User: The target is FAD:protein FMN transferase from Gammaproteobacteria.

Target sequence: MSYWSNNGTDTGKVKQQIDAEFARIDKLMSIYRDDSVISQFNQQQINTYQTVGSELVRLIEQSRLISHASQGCYDLTVKPLFDLWGFKANQFNQPSAEQIHTVLLSTCMRHLGTTAPDKAAKAVTNLTVDVSSIAQGYTVERLSVILQNNGIQHFMAEIGGELLTQGHKRICHLSA

Starting minibinder sequence: GLEIEVSREDGWLRARVRDARGRVFEARAPAINLEISTPYILQKLLEQMAQYLMDPADVAEVVRRVRRFFLQ

Here is the predicted structure of the unmutated complex.
Amino acid sequence: MSYWSNNGTDTGKVKQQIDAEFARIDKLMSIYRDDSVISQFNQQQINTYQTVGSELVRLIEQSRLISHASQGCYDLTVKPLFDLWGFKANQFNQPSAEQIHTVLLSTCMRHLGTTAPDKAAKAVTNLTVDVSSIAQGYTVERLSVILQNNGIQHFMAEIGGELLTQGHKRICHLSA
Amino acid sequence: GLEIEVSREDGWLRARVRDARGRVFEARAPAINLEISTPYILQKLLEQMAQYLMDPADVAEVVRRVRRFFLQ
Repeated sequence: MSYWSNNGTDTGKVKQQIDAEFARIDKLMSIYRDDSVISQFNQQQINTYQTVGSELVRLIEQSRLISHASQGCYDLTVKPLFDLWGFKANQFNQPSAEQIHTVLLSTCMRHLGTTAPDKAAKAVTNLTVDVSSIAQGYTVERLSVILQNNGIQHFMAEIGGELLTQGHKRICHLSA
Repeated sequence: GLEIEVSREDGWLRARVRDARGRVFEARAPAINLEISTPYILQKLLEQMAQYLMDPADVAEVVRRVRRFFLQ
């Protein structure tokens, strides 16, 4: 992350606030740690509304709007389907019809319920919600607030897979 | 609007979207199975675009153009 500061800015304090916000969002939204709110939600059984927090509910509802506009092409629950096909390993595999059918039973945001302000439930076993993509933009928004609160008006933020070639400048420029 | 470039070459599907503000979004996938690689590209493009306030009409246009090119 890069930024230009006014005279008198304590860059160590800003970094500490940024690091703390990254850690907070990670504990809420990361599918890569077992103790995050989203991971605990993904481990639970069906048909019980539970508290996940207003930030997660807002992001899920934002994602529903995008999913609807895309005729379902954008979906927070499709990671297991693409994993089955081998996309995450850059190794394409043809799954069996039975494997595809099984994973599709636990796919689609229609199985993900939300109740304002802060509760969510799942209607099918093994529904896996991955908010990573929407969380990146949310994190940039949160960091922008921290920077602005510290008097920094000119900045560039880079979040997530910026080490990937396609993500470096473009993520920095607009998304994170 | 949007500038949308789609191609299939060297065993890869590629899509690139440039919006009116100059933001660029890109995704690619192996061209082995268009029925799954097309939704994958769309998911990856839309994941990048979802970080911004998006006009639903622009989202729908990206979906339409990418599907038309790869699945016709």

Expert: Every structure and binding effect here is a computed prediction, presumably a reasonable guess, rather than a measurement.

User: True or false: in the first trial, E26V/L46Y is predicted to cost the binder some binding.

Expert: True, a great deal. Binder L46, in helix 1, rests against target C73 and Y74. Tyrosine meets S70 and Y74 instead, the pose shifts, and binder Q51 loses its hydrogen bond to target Q136. The ring may be too bulky, though E26V, on strand 3 without steady target contact, could share the blame. The starting design remains the parent, meaning the best so far.

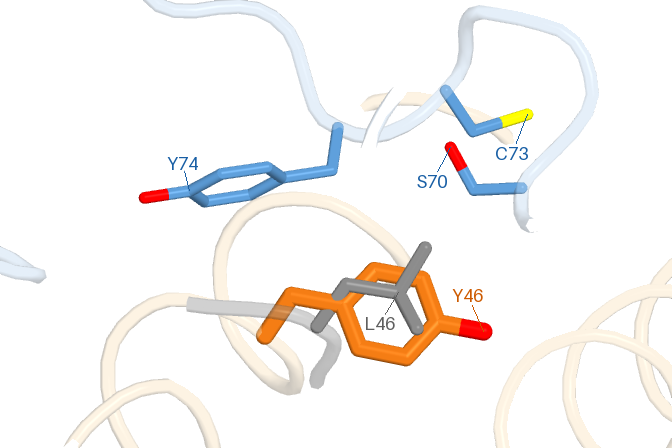
Binder L46Y near target S70, C73 and Y74, with the old side chain gray, the new one orange and target residues blue. These views use one predicted model apiece and draw its polar contacts as dashes; the text counts only contacts that most of the models share.

User: Weaker or stronger in the predictions: the binder with I32L/Q51R?

Expert: Much weaker, so the parent stays. Binder loop residue 32 still touches target F92, and arginine at 51, in helix 1, hydrogen-bonds to target Q136 as glutamine does. The pose shifts, but these contacts don't explain the loss.

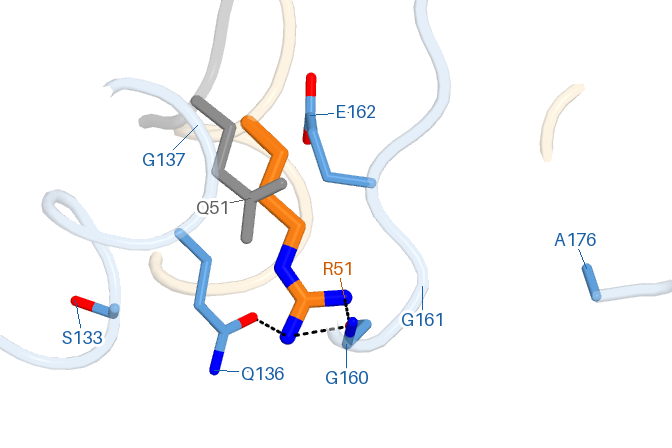
Binder Q51R near target S133, Q136, G137 and E162.

User: Should P39H/E47Q go into the affinity-maturation round?

Expert: Yes; it seems to boost predicted binding, and this becomes the parent. In helix 1, binder P39 only grazes target F82, whereas histidine lies against C73 and F82 and hydrogen-bonds to the C73 backbone. Binder Q47 keeps glutamate's contacts with target Y74 and S133, without the charge. The pose shifts, and binder R67 loses its hydrogen bond to target Q71. Histidine plausibly adds an anchor, but neither mutation can take sole credit.

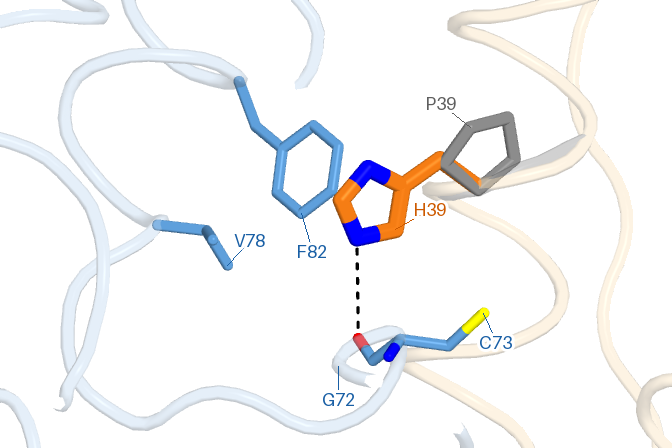
Binder P39H near target G72, C73, V78 and F82.

User: If Y40H/Q48K were the only difference from the parent, would predicted binding remain the same?

Expert: No, it would fall sharply, so the pair is dropped. Both positions lie in binder helix 1. Histidine at 40 still meets target F82 and F87, and residue 48 has no steady contact before or after. A smaller, more polar ring may suit those phenylalanines poorly, though the added lysine could also matter.

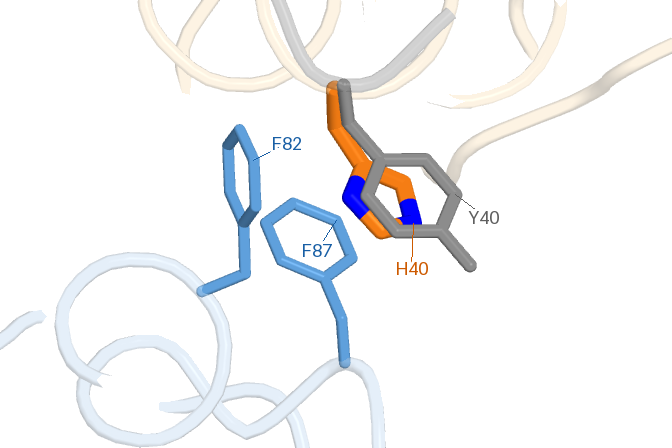
Binder Y40H beside target F82 and F87.

User: True or false: Y40A/L46I would lower predicted binding.

Expert: True, severely, and the parent stays. There, binder Y40 touches target F82 and F87, and binder L46 touches target Y74. The mutant cannot be placed reliably, so its contacts are unknown. Losing the aromatic ring may hurt, as may putting a beta-branched isoleucine in the helix.

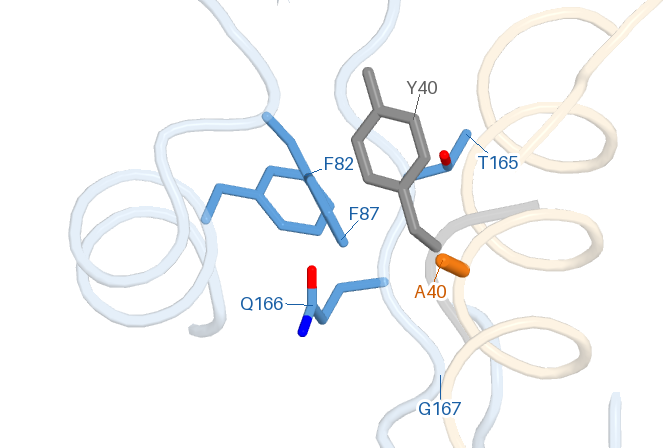
Binder Y40A with target residues including F82 and F87.

User: Is the binder with Q51R alone expected to be weaker or stronger?

Expert: Weaker, so glutamine stays. In this parent, binder Q51 sits against target G137. Arginine instead touches and hydrogen-bonds to target Q136, while binder Q43 loses contact with target Y74. The new bond apparently fails to repay the cost of accommodating a longer, charged side chain.

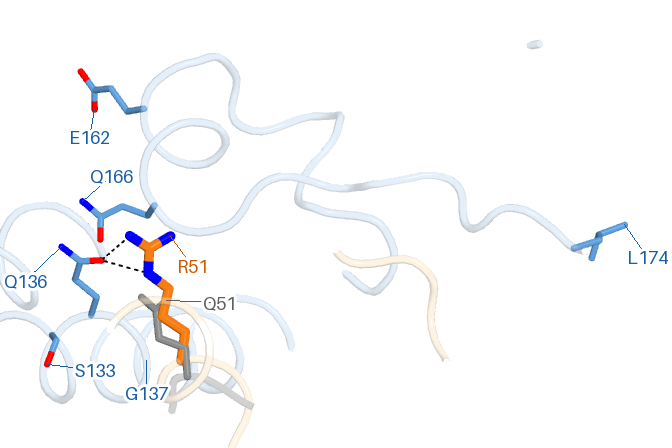
Binder Q51R near target S133, Q136, G137 and E162.

User: Does H39I belong in the affinity-maturation round?

Expert: No; it seems to undermine predicted binding badly. Isoleucine keeps the contact with target F82 but loses both the packing and the backbone hydrogen bond at C73. The pose shifts, and binder V63 also parts from target C73. This single mutation suggests that hydrophobic bulk cannot replace a ring that also hydrogen-bonds.

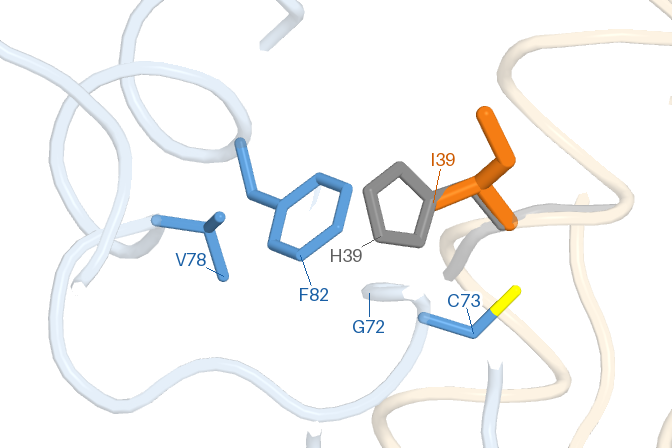
Binder H39I near target G72, C73, V78 and F82.

User: If R68E were the only change to the parent, would computed binding remain the same?

Expert: Yes, about the same, and it is not carried forward. Binder residue 68, in helix 2, has no steady target contact with either charge, which probably explains the tolerance. Binder P30 loses contact with target F87 at no evident cost.

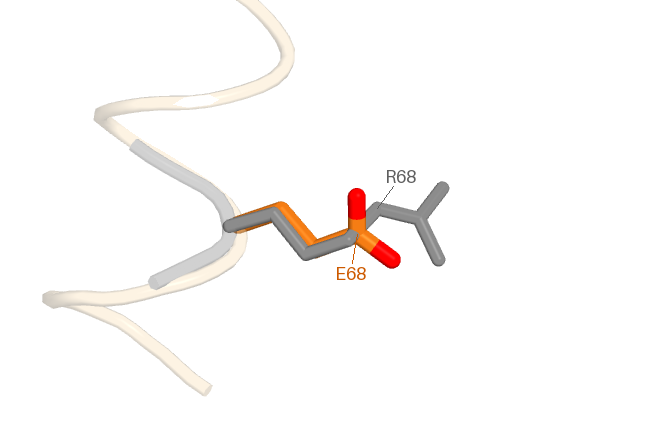
Binder R68E, with no target residue close enough to be drawn.

User: True or false: H39V/V63P would cost some modelled binding.

Expert: True, so the parent stays. Valine at binder 39 touches target F82 but gives up the C73 contact and hydrogen bond. Proline at 63 keeps valine's contacts with target S70 and C73, though it may strain binder helix 2. Elsewhere, binder L46 gains target S70 and C73, while binder Q43 and M54 lose target Y74 and I66, respectively. Either mutation could be responsible.

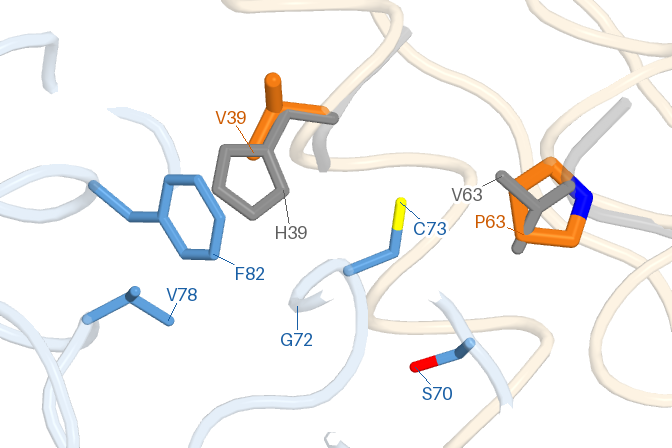
Binder H39V/V63P near target S70, C73 and F82.

User: Weaker or stronger, as predicted: the binder with Q47A?

Expert: Weaker, so Q47 stays. Glutamine reaches target Y74 and S133, but alanine reaches only Y74. Binder A50 also loses target Y74, and binder M54 loses target I66. The longer side chain may help seat this stretch of helix.

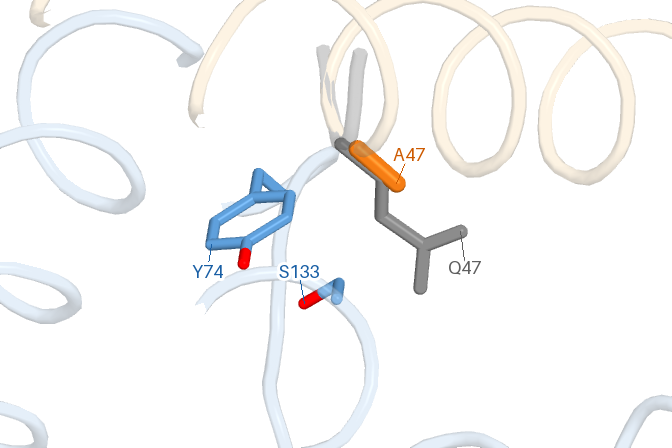
Binder Q47A beside target Y74 and S133.

User: Should Y40V/Q43L go forward into affinity maturation?

Expert: No; predicted binding falls steeply. The parent's Q43, in helix 1, nestles among target Y74, V78 and F82 and hydrogen-bonds to the D75 backbone. Leucine's side chain cannot make that bond, and valine at 40 offers target F82 and F87 less surface than tyrosine. Both explanations are tentative, since the mutant has no dependable pose.

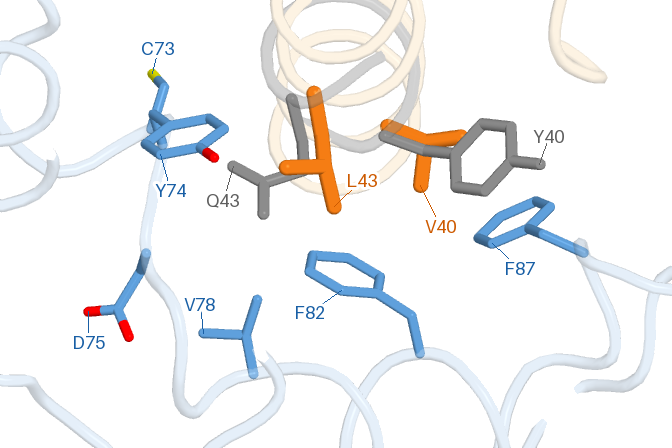
Binder Y40V/Q43L with target Y74, D75, V78, F82 and F87.

User: With N33M/Y52V as the only difference from the parent, would predicted binding hold steady?

Expert: No, it would decrease, and neither is kept. Binder loop residue 33 touches target W85 either way, and residue 52, in helix 1, has no steady target contact in either form. The contacts leave this loss unexplained.

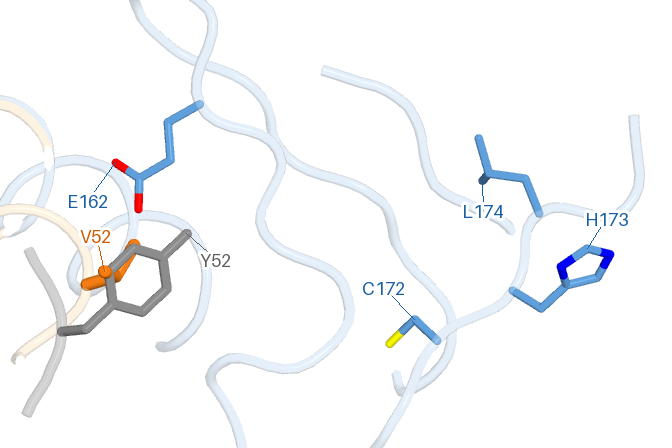
Binder Y52V near target E162, C172, H173 and L174.

User: True or false: I32V is expected to cost some binding.

Expert: False; predicted binding is about the same, though the parent keeps isoleucine. Binder I32 touches target W85, F87 and F92, while the shorter valine reaches only F92. The extra reach therefore seems dispensable.

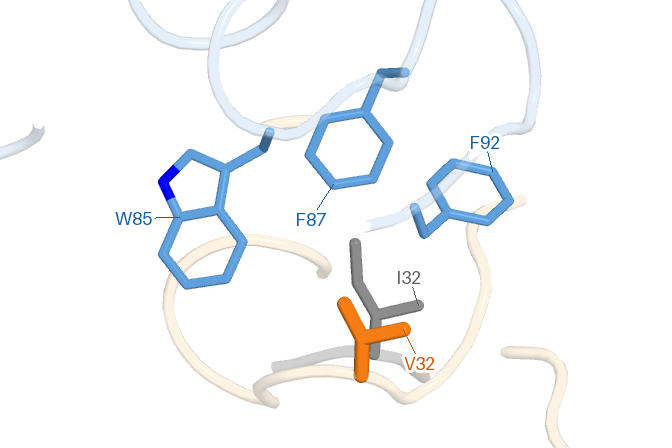
Binder I32V beside target W85, F87 and F92.

User: Does Y40L make modelled binding weaker or stronger?

Expert: Much weaker, so Y40 stays. Leucine keeps target F82 and F87 and adds W85. Meanwhile binder N33 loses target W85, and binder L46 gains target C73. Tyrosine's broad aromatic face probably fits the phenylalanines better, so touching more residues need not mean fitting well.

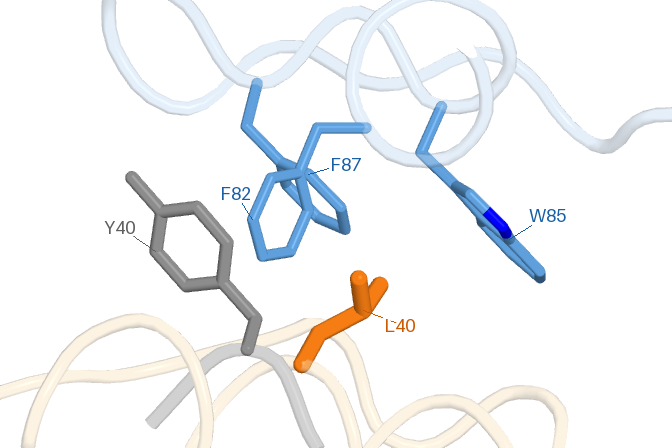
Binder Y40L beside target F82, W85 and F87.

User: Should the affinity-maturation round include V6L/H39G?

Expert: No; it seems to weaken predicted binding greatly. Glycine at binder 39 loses histidine's hold on target C73 and only brushes F82, although binder L46 picks up C73. Binder residue 6, on strand 1, has no steady target contact either way. The result fits the other H39 replacements, but V6L may contribute.

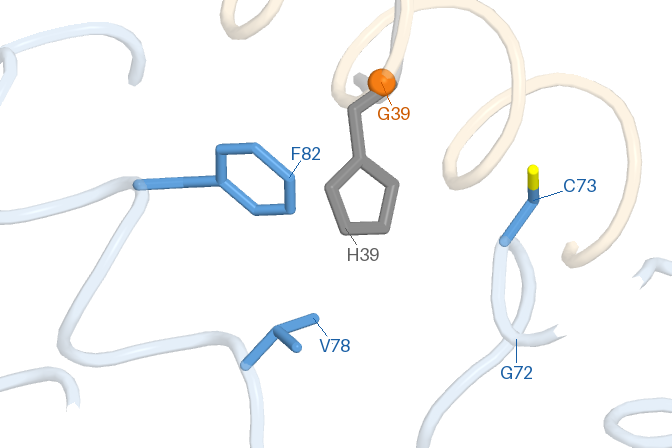
Binder H39G near target G72, C73, V78 and F82.

User: If only Q43K/L46H set the binder apart from its parent, would predicted binding be unchanged?

Expert: No, it would drop heavily, so the parent stays. Binder Q43 and L46 both meet target Y74 in the parent, with Q43 also bonded to the target's D75 backbone. No trustworthy pose emerges for the mutant. A charge and a polar ring may be unwelcome on this largely hydrophobic patch, but their effects cannot be separated.

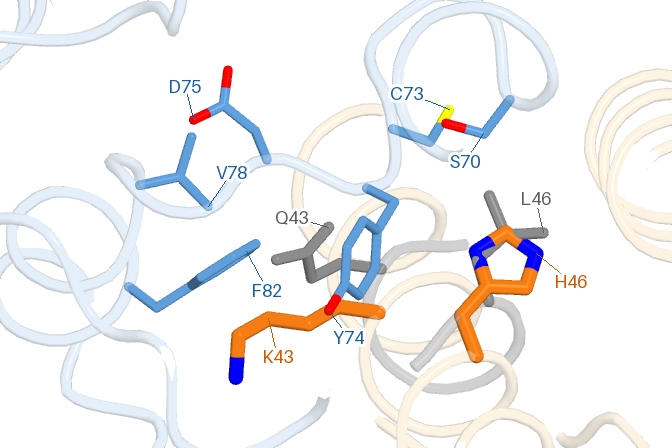
Binder Q43K/L46H with target C73, Y74, D75, V78 and F82.

User: True or false: M54P would reduce predicted binding.

Expert: False; predicted binding improves, and this becomes the parent. Binder M54, in the loop between the helices, leans on target I66. Proline only skims it, but the pose shifts and binder V59, in helix 2, gains contact with I66. Proline's restricted backbone may set the loop in a shape that seats that helix better.

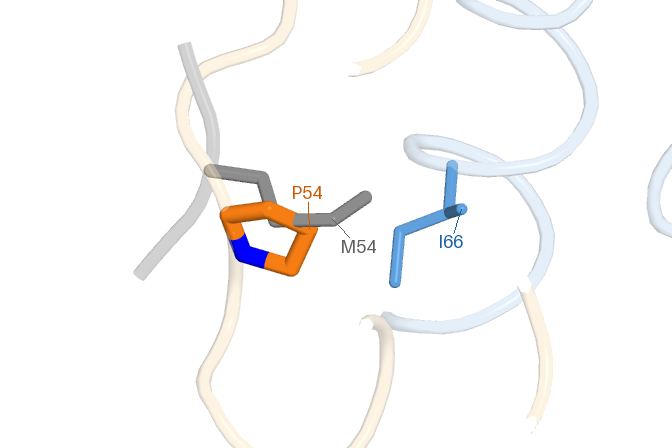
Binder M54P beside target I66.

User: Weaker or stronger by prediction: the binder with L53G?

Expert: Neither, and the parent keeps leucine. Binder L53, in the same loop, touches target Q62, whereas glycine makes no steady contact. That meeting of a hydrophobic side chain with a polar one apparently contributes little.

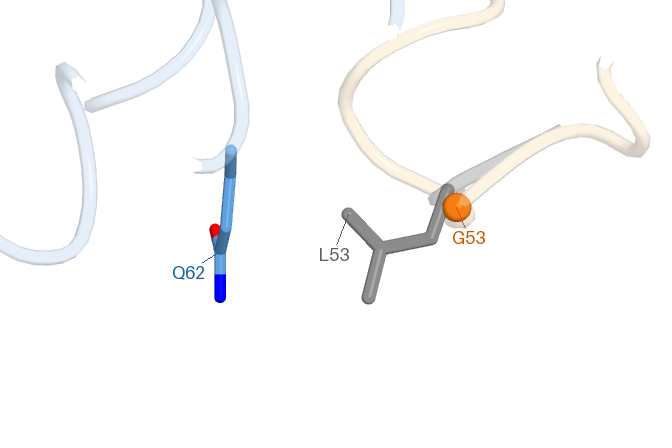
Binder L53G beside target Q62.

User: Which design comes out best overall?

Expert: The one carrying P39H/E47Q/M54P. It is predicted to bind far better than the start, with a confidently modelled interface.

Final sequence: GLEIEVSREDGWLRARVRDARGRVFEARAPAINLEISTHYILQKLLQQMAQYLPDPADVAEVVRRVRRFFLQ

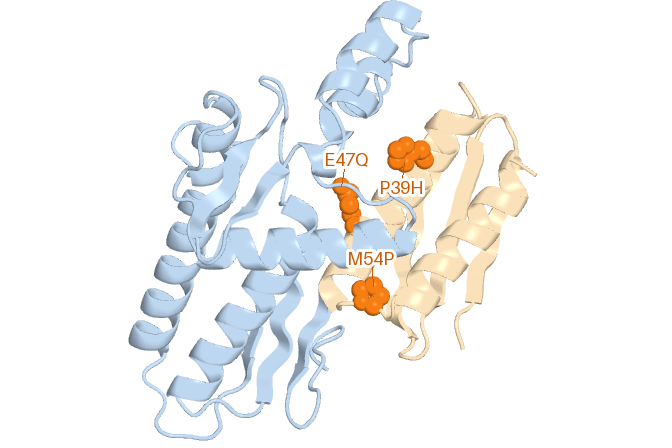
The final complex, with the target pale blue, the binder pale orange and the P39H/E47Q/M54P side chains as orange spheres.

User: What does this target want from a binder?

Expert: The predictions favor a helix that covers the target's aromatic surface while hydrogen-bonding to its backbone. The clearest preferences are histidine at binder 39, bonded to target C73, and tyrosine at 40, against target F82 and F87. Glutamine is favored over alanine at 47, where it reaches target S133, and over arginine at 51, where it finally hydrogen-bonds to the target's G137 backbone. Binder Q43, bonded to target D75, and L46, against target Y74, also look worth keeping, though that evidence comes only from paired mutations.

Around this core, binder P30, I32, N33 and I36 cover the target patch containing W85, F87 and F92. Proline is favored at binder 54, with V59 and V63 supplying hydrophobic contact from target I66 to C73. I32V, L53G and R68E are each tolerated without predicted gain.

The predictions argue against aliphatic replacements at 39 or 40, alanine at 47 and arginine at 51, and, less certainly, against disturbing Q43 or L46.